Client: The target is an alpha-L-rhamnosidase C-terminal domain-containing protein from Roseburia, possibly only one domain of it, and the binder is an 80-residue minibinder. These are the chains.

Target sequence: MDCAAGILVNDGKIVIAPQPDQRLGYLHTSYDSPYGKITSGWKYEKNRIVYTFEIPANMTATVRLEGCGPETLKSGSYERVVSL

Starting binder sequence: GSSSSGPFVTITTEFEIKGKYEIEFIIELTKNGEISVAIKLTPLKPLSKEEIKEALEIAEERMEKEEKQFEEIAKALKSQ

Predicted complex (target, then binder):
């Protein structure tokens, strides 16, 4: 139960666990370190939430979206759409 | 010239409190353990006292979560 506002780096692994909040229209977080830049964002649309992620080279991330099982992603840029 | 001789880790979070505020906060950690926080609130419209109070409570809640996560990240980086 360590869902924070987007990005957690622990034990050499990245966990991205955004917590969408209906009081907010959108949220975007950028974690910029000497080891790379990690981003996580979400935006409410009419009947869906659009998530975006950037995972730096040579790293992997576990992404936990509400209503979805966890997913492991390698480096890259990603978009996920979840219906409301 | 070098543009990144300052902070070791920077977390930038931008969000909207729907139709009321845009919030931006920046948390920076140096290798010497110095932490700085900057917050900018931009009203999107004139707001009542009640709306302002509600927006500040939401912002405080989000900042508290980010600060807790930031401490975990900083600890992990220092223990490399």
């Amino acid at each position: 139960m360590d869902c924070a506002a987007g990005i957690l780096v622990n034990d050499g692994k990245i966990v991205i666990a955004p917590q969408p909040d209906q009081r907010l229209g959108y949220l975007h977080t950028s974690y910029d370190s000497p080891y790379g830049k990690i981003t996580s964002g979400w935006k409410y649309e009419k009947n869906r939430i659009v998530y975006t992620f950037e995972i730096p080279a040579n790293m992997t991330a576990t992404v936990r979206l509400e209503g979805c099982g966890p997913e492991t992603l390698k480096s890259g840029s990603y978009e996920r759409v979840v219906s409301l | 010239g070098s543009s990144s001789s300052g902070p070791f880790v920077t977390i930038t979070t931008e969000f909207e409190i729907k139709g009321k505020y845009e919030i931006e906060f920046i948390i920076e950690l140096t290798k010497n353990g110095e932490i700085s926080v900057a917050i900018k609130l931009t009203p999107l419209k004139p707001l009542s006292k009640e709306e302002i109070k509600e927006a500040l409570e939401i912002a405080e809640e989000r900042m508290e979560k980010e600060e807790k996560q930031f401490e975990e990240i900083a600890k992990a980086l220092k223990s490399q």

How does the starting design sit?

Consultant: Every structure and every outcome discussed here is computed; nothing has been measured. In the model, the binder's first strand lies along the target strand running from Gly25 to Asp32, and backbone hydrogen bonds join the two. Binder Thr10 pairs with target Asp32, Thr12 with Ser30, Glu14 with His28, Glu16 with Gly25 and Tyr26, and Lys18, in the loop that follows, with Arg23. Between these, side chains reach the target: Val9 and Ile11 rest on Tyr31, Thr13 meets Leu27 and hydrogen-bonds to Thr29, and Phe15 covers Leu24 and Leu27. The binder's long helix adds a second contact surface. There Glu61 forms a salt bridge with target Arg23, Gln69 reaches Ile7 and Leu8, and Ile73 touches Tyr31. This design is the first reference.

Client: Take the helix first. What happens with Arg62→Tyr together with Leu77→Trp?

Consultant: The variant is predicted to be neutral, so the reference stands. Arg62 only grazes target Gln19 and Leu27, whereas Tyr62 settles against Ala4, Leu24 and Leu27 and hydrogen-bonds to Asp21. Leu77, near the helix end, touches Tyr31 and Tyr35 lightly, and Trp77 keeps no lasting contact. Lys18 also loses its backbone pairing with Arg23. Perhaps the new contacts at position 62 are offset by those losses.

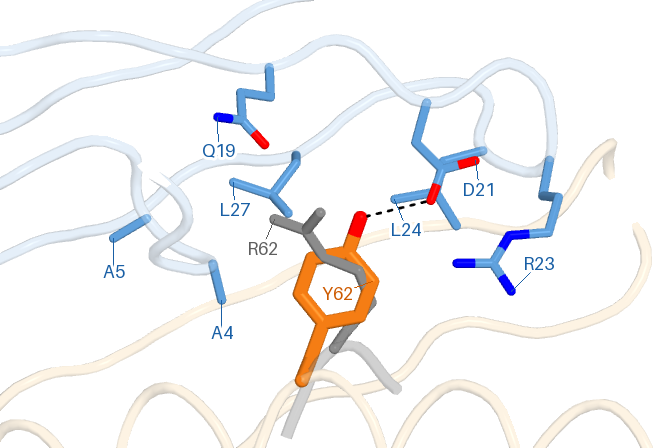
Binder replacement Arg62→Tyr beside target residues Leu24, Leu27 and Asp21, with the old side chain in gray, the new one in orange and the target in blue. Each close-up shows one of several predicted models, with close polar atoms joined by dashes; some don't hold up in repeat predictions, and the text doesn't count them.

Client: And Gln69→Arg alone, further along the helix?

Consultant: No real change is predicted, and the reference is kept. The Gln69 side chain hydrogen-bonds to the backbone of target Ile7 and lies against Ile7 and Leu8. Arg69 gives up that hydrogen bond and rests on Cys3 and Leu8 instead. One set of contacts seems to replace another of similar worth.

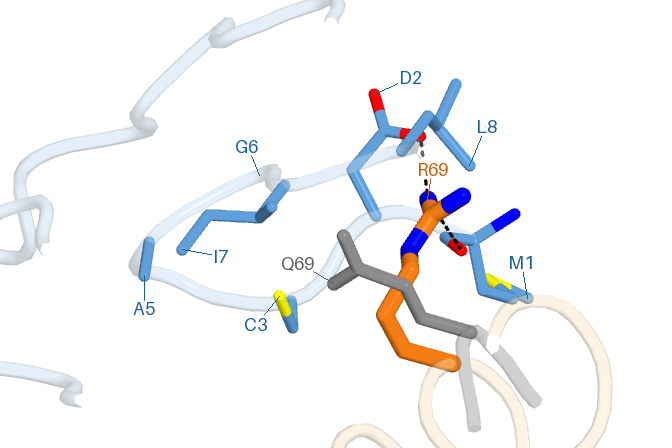
Binder replacement Gln69→Arg near target residues Cys3, Ile7 and Leu8.

Client: Next, Glu16→Asp on the first strand with Ile58→Pro in the helix.

Consultant: This pair is predicted to be deleterious, and the reference is unchanged. Glu16 pairs through its backbone with target Gly25 and Tyr26 and rests on Tyr26. Asp16 keeps the backbone bond to Tyr26, while its side chain now hydrogen-bonds to the backbone of both residues. Pro58 still touches Arg23, as Ile58 does. The contacts therefore don't account for the loss; one possible reason is that proline fits poorly inside a helix.

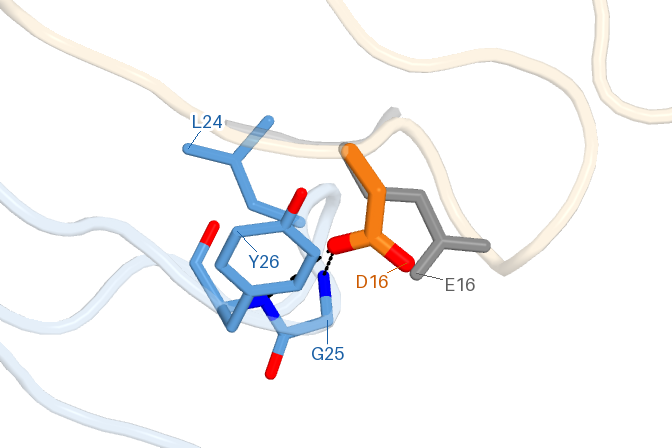
Binder replacement Glu16→Asp beside target residues Gly25 and Tyr26.

Client: What about Ile73→Val, on the helix?

Consultant: It is predicted to be neutral, leaving the reference as it was. Ile73 lies against target Tyr31, and the smaller Val73 touches both Val9 and Tyr31. Both side chains are greasy and branched, which probably explains why the exchange matters so little.

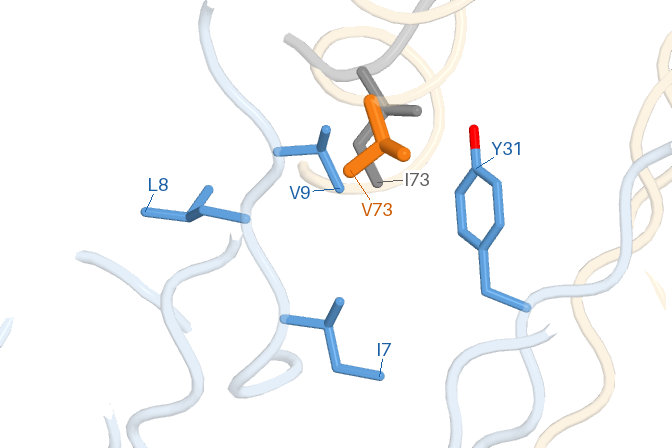
Binder replacement Ile73→Val near target residues Val9 and Tyr31.

Client: Now Lys18→Asn in the loop, combined with Arg62→Gln on the helix.

Consultant: Predicted binding stays about level, so nothing is carried forward. Asn18 keeps the backbone pairing with target Arg23 and adds side-chain contact with it. Gln62, like Arg62, touches the target only in passing. Elsewhere, Lys65 gains a hydrogen bond to the backbone of Asp2 and Glu66 gains one to Thr29, but Gln69 loses its bond to the backbone of Ile7. These gains and losses may roughly cancel.

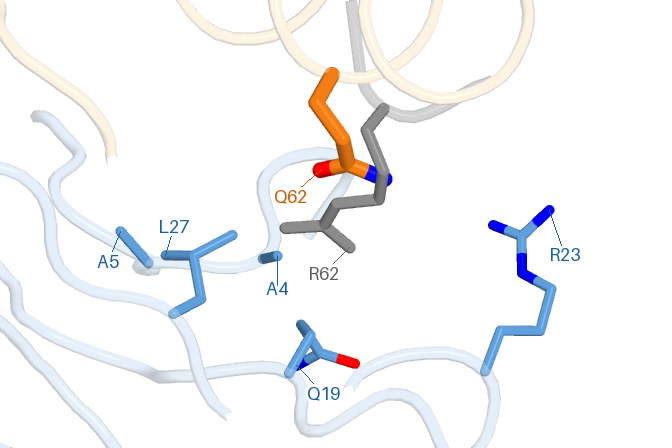
Binder replacement Arg62→Gln near target residues Ala4, Arg23 and Leu27.

Client: Glu16→Leu on the strand and Glu61→Tyr on the helix?

Consultant: A large predicted loss, and the reference remains. Glu16 contributes backbone pairing with Gly25 and Tyr26, and Glu61 a salt bridge with Arg23. For this variant the model gives no placement that can be trusted, so there are no new contacts to read. Neither Leu nor Tyr carries the negative charge that Glu61 offers Arg23, which may contribute, but the two replacements can't be separated.

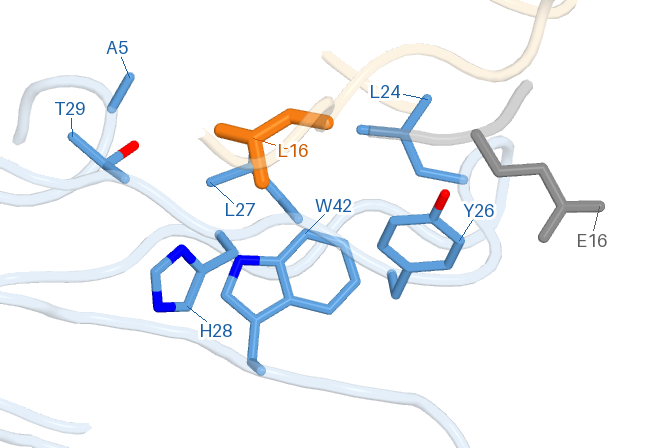
Binder replacement Glu16→Leu, laid onto the earlier design's pose, near target residues Leu24, Tyr26 and Leu27.

Client: Then Phe15→Met on the strand with Ile73→Tyr on the helix.

Consultant: The variant is predicted to be neutral, and the reference holds. Met15 covers the same target residues as Phe15, Leu24 and Leu27. Tyr73 only brushes Val9 and Tyr31, a looser hold than Ile73 has on Tyr31, while Ile17 gains contact with Leu24. Met is probably greasy enough to do much of Phe's work here.

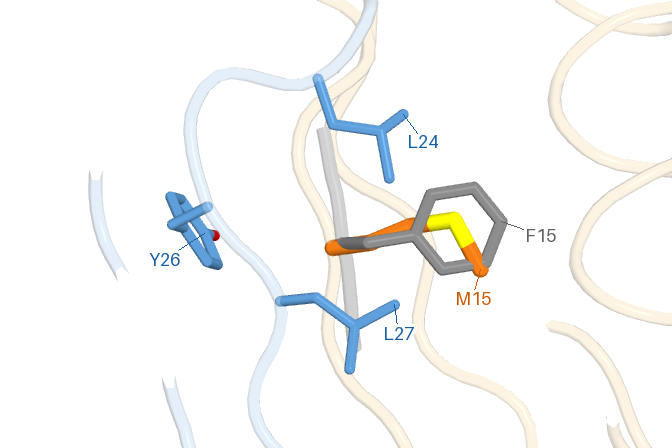
Binder replacement Phe15→Met against target residues Leu24 and Leu27.

Client: Ile17→Thr and Lys18→Ala, where the strand runs into the loop?

Consultant: Together they are predicted to diminish binding severely, so the reference stays. Ile17 has only light contact with target Arg23 and Leu24, and Thr17 is much the same, with Gly25 added. The clearer change is at position 18, where the backbone pairing with Arg23 disappears and Ala18 merely skims Gly25. That lost pairing may matter, though the pair of replacements leaves the cause open.

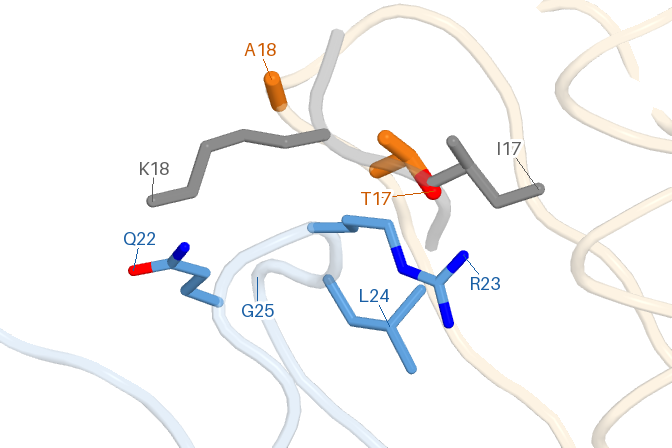
Binder replacements Ile17→Thr and Lys18→Ala near target residues Arg23, Leu24 and Gly25.

Client: What if Gln69→Arg is combined with Val9→Leu on the strand?

Consultant: This is a predicted gain, and the variant becomes the new reference, carrying Leu9 and Arg69. Val9 rests on target Tyr31, and Leu9 reaches Ser33 as well. Arg69 touches Cys3 and Leu8 and, this time, keeps a side-chain hydrogen bond to the backbone of Ile7. Glu16 also gains contact with Gly25. Leu's larger side chain may help, since Gln69→Arg alone was neutral, but Val9→Leu hasn't been tested by itself.

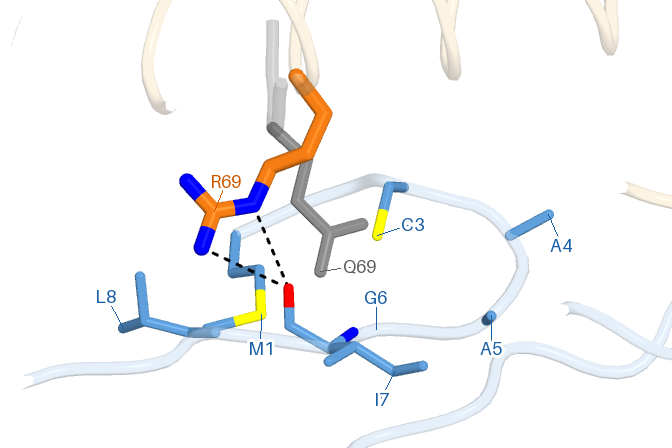
Binder replacement Gln69→Arg near target residues Cys3, Ile7 and Leu8.

Client: Starting from that reference, Arg62→Glu alone?

Consultant: It is predicted to be beneficial, and Glu62 joins the reference. Arg62 here rests on target Ala4 and Leu24 and forms a salt bridge with Asp21, but it also sits close to the positive charge of Arg23. Glu62 keeps Leu24, loses the salt bridge and brings its own negative charge near Asp21. Relief from Arg23 may help, yet the uncharged Tyr and Gln gave no gain in their earlier pairs, so the contacts explain this only in part.

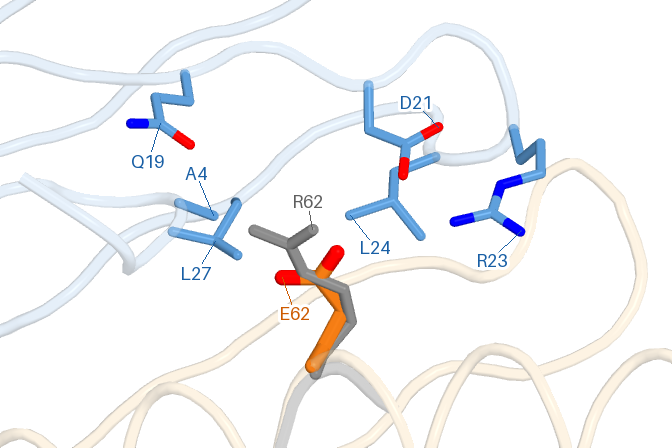
Binder replacement Arg62→Glu near target residues Asp21, Arg23 and Leu24.

Client: Two strand positions next: Thr10→Met and Glu16→Met.

Consultant: Binding is predicted to fall sharply, and the reference is retained. Met10 keeps the backbone pairing with target Asp32 and adds side-chain contact with it. Met16 keeps its pairing with Gly25 and Tyr26 but no longer rests on Gly25. So little contact is lost that the size of the drop isn't explained; exchanging a charged and a polar side chain for greasy ones may be part of it.

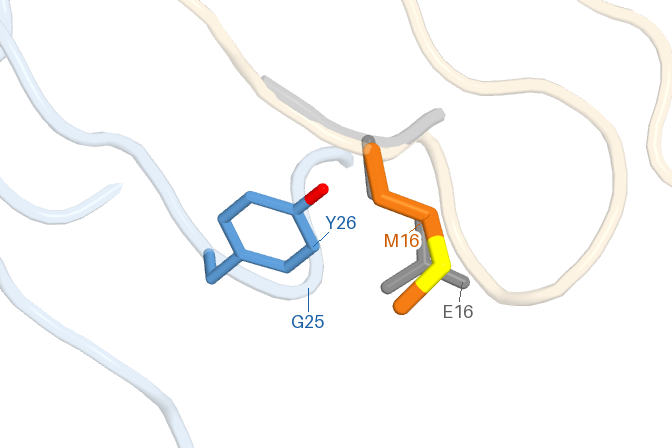
Binder replacement Glu16→Met beside target residues Gly25 and Tyr26.

Client: Lys18→Leu in the loop, with Glu22→Ala on the second strand?

Consultant: Strongly deleterious, according to the prediction, so the reference doesn't move. The Lys18 side chain hydrogen-bonds to the backbone of target Gln22 and rests on Leu24. Leu18 keeps only the backbone pairing with Arg23 and some contact with that residue. Glu22 hydrogen-bonds to Tyr26, and Ala22 reaches nothing. Neither new side chain can form a hydrogen bond, which is a likely contributor, though the shares can't be divided.

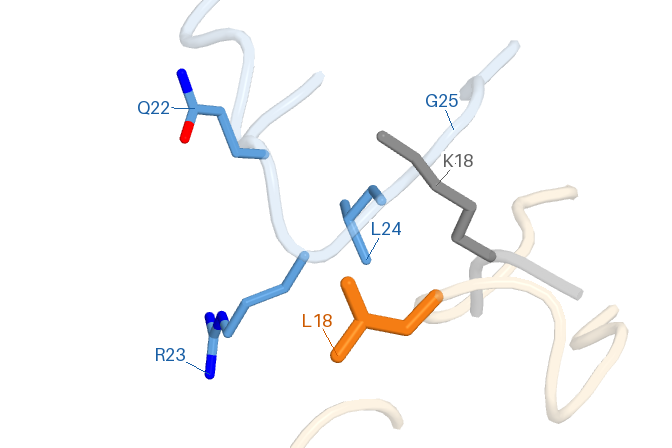
Binder replacement Lys18→Leu near target residues Gln22, Arg23 and Leu24.

Client: Thr10→Arg with Glu16→Val, back on the first strand?

Consultant: A severe predicted loss; the reference is untouched. Arg10 keeps the backbone pairing with target Asp32. Val16 still pairs with Tyr26 and rests on it, but its backbone bond and side-chain contact with Gly25 are gone. On the helix, Ile73 loses Tyr31. The weaker hold around Gly25 may play a part, with the effect of Arg10 unresolved.

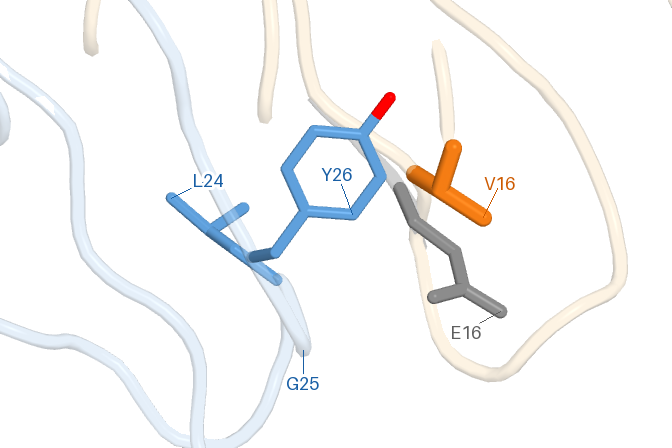
Binder replacement Glu16→Val near target residues Gly25 and Tyr26.

Client: Ile11→Gln on the strand together with Glu66→Arg on the helix?

Consultant: The pair is predicted to boost binding, and both replacements enter the reference. Ile11 rests on target Tyr31. Gln11 does too, while also touching Thr29 and hydrogen-bonding to Tyr31. Glu66 merely grazes Thr29, whereas Arg66 lies against Cys3. Gln's ability to hydrogen-bond beside Tyr31 is a plausible reason, but the gain belongs to the pair.

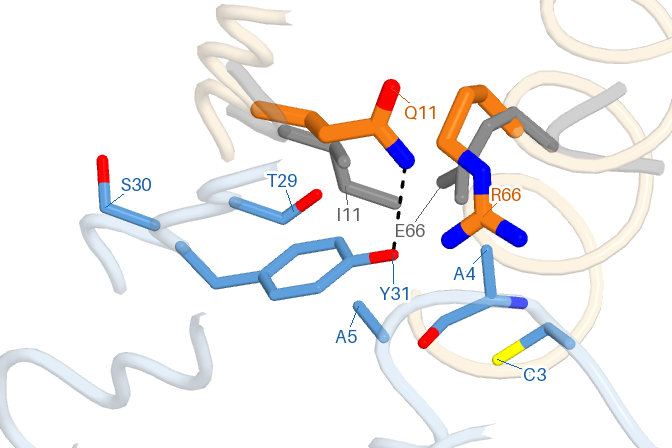
Binder replacements Ile11→Gln and Glu66→Arg near target residues Cys3, Thr29 and Tyr31.

Client: Leu41→Met on the third strand, with Leu77→Phe near the helix end?

Consultant: Predicted to be neutral, so neither is kept. Position 41 has no lasting contact with the target before or after. Leu77 rests on target Tyr35, and Phe77 spreads over Val9, Ser33, Pro34 and Tyr35. The broader aromatic contact apparently doesn't translate into a predicted gain, and the contacts don't say why.

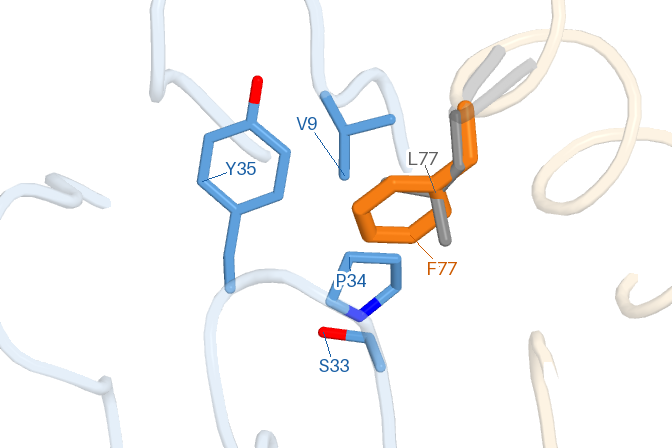
Binder replacement Leu77→Phe near target residues Val9, Ser33, Pro34 and Tyr35.

Client: And Leu77→Phe with Lys18→Asn instead?

Consultant: This combination is predicted to be highly deleterious, and the reference persists. Asn18 keeps its backbone pairing with target Arg23 and touches its side chain. Phe77 now lies against Ser33, Tyr35, Ile38 and Met59. Meanwhile Glu16 loses both its backbone bond and its contact with Gly25. Each replacement was neutral in an earlier pair, so the damage may come from the combination, perhaps through that disturbance at Glu16.

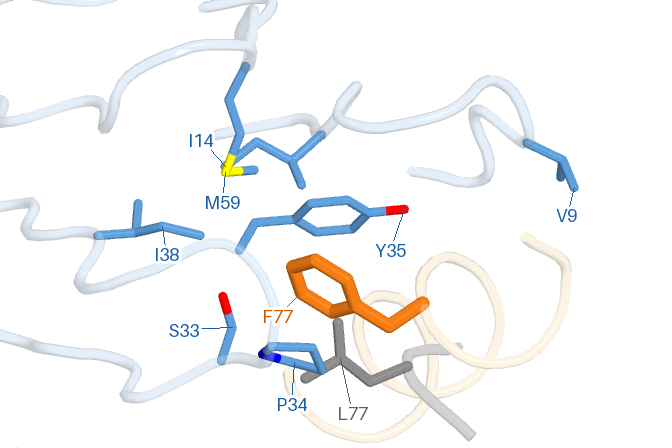
Binder replacement Leu77→Phe near target residues Ser33, Tyr35, Ile38 and Met59.

Client: Thr13→Ile alone, in the middle of the first strand?

Consultant: A predicted loss, which leaves the reference in place. Thr13 rests on target Leu27 and hydrogen-bonds to Thr29, while Ile13 only skims His28 and Thr29. New hydrogen bonds to Thr29 from Gln11 and from the backbone of Thr12 don't make up for it. Ile's side chain can't hydrogen-bond, which probably accounts for some of the loss, and here no second replacement clouds the result.

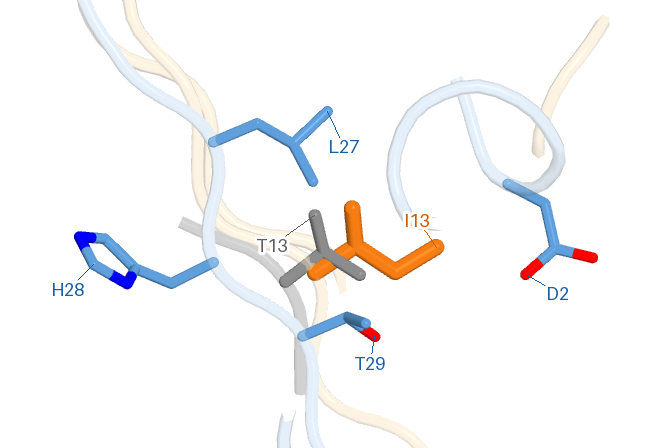
Binder replacement Thr13→Ile near target residues Leu27, His28 and Thr29.

Client: The same Thr13→Ile, now with Ile35→Leu on the third strand?

Consultant: Predicted binding drops heavily, and the reference stays put. The model finds no dependable placement for this variant, so its contacts can't be read. Ile35 has no lasting contact with the target in the reference. The loss of Thr13's hydrogen bond to Thr29 probably contributes again; what Leu35 adds is unclear.

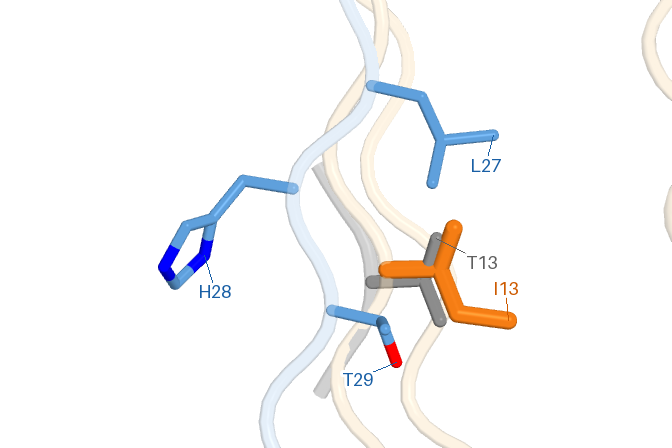
Binder replacement Thr13→Ile near target residues Leu27, His28 and Thr29.

Client: Finally, Glu22→Arg on the second strand with Leu77→Phe?

Consultant: The variant is predicted to be strongly deleterious, so the reference is final. Glu22 hydrogen-bonds to target Tyr26, and Arg22 only brushes it. Phe77 again spreads over Val9, Ser33, Pro34 and Tyr35, but Lys18 loses its backbone pairing with Arg23. Placing a positive charge at position 22, on the side of the interface where Arg23 lies, may be unfavorable, though the pairing of replacements leaves this uncertain.

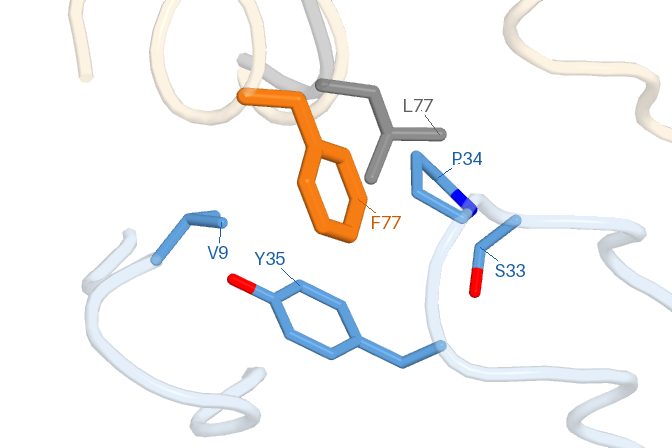
Binder replacement Leu77→Phe near target residues Val9, Ser33, Pro34 and Tyr35.

Client: So which design comes out best?

Consultant: The one carrying Val9→Leu, Ile11→Gln, Arg62→Glu, Glu66→Arg and Gln69→Arg. It is predicted to be far better than the starting design, with a confidently modelled interface.

Final binder sequence: GSSSSGPFLTQTTEFEIKGKYEIEFIIELTKNGEISVAIKLTPLKPLSKEEIKEALEIAEEEMEKREKRFEEIAKALKSQ

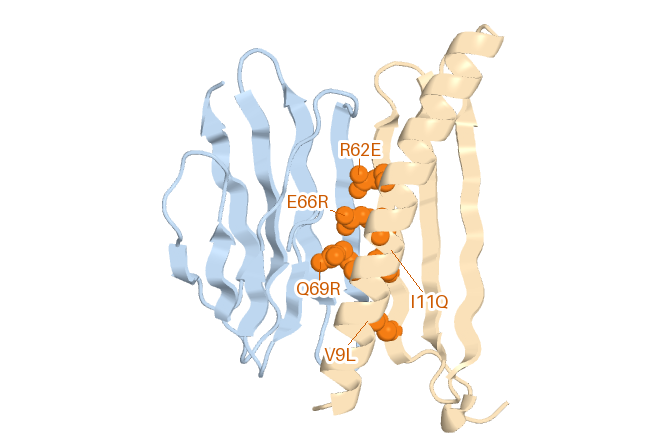
The whole final complex, with the target in pale blue, the binder in pale orange and the side chains that differ from the start as orange spheres.

Client: What does this target want from a binder?

Consultant: The predictions favor a strand laid along target residues Gly25 to Asp32, with a helix beside it. On that strand, position 13 wants a small side chain that can hydrogen-bond to Thr29: Thr13→Ile is predicted to hurt even alone. Position 16 is best left as Glu, since Asp, Leu, Met and Val all appear in losing variants, though always with a partner. Position 15 needs a greasy side chain over Leu24 and Leu27, and Met seems tolerable. Leu9 and Gln11 suit the area around Tyr31, but each arrived in a pair, so their separate value is unproven.

Around Arg23, the predictions favor keeping Lys18 and Glu61. Ala and Leu at position 18 appear only in heavy losses, while Asn is neutral in one pair and costly in another. Glu22 is worth keeping for its hydrogen bond to Tyr26, as both variants that replace it do badly.

On the helix, Glu62 has the clearest support, having gained alone. Arg69 is neutral alone, and Arg66 is supported only alongside Gln11. Position 73 accepts Val, and Tyr in one pair. Position 77 gains nothing from a larger aromatic side chain in any pair tried. The main things to avoid are greasy replacements at strand positions 13 and 16, and changes that cost the backbone pairing with Gly25 or Arg23.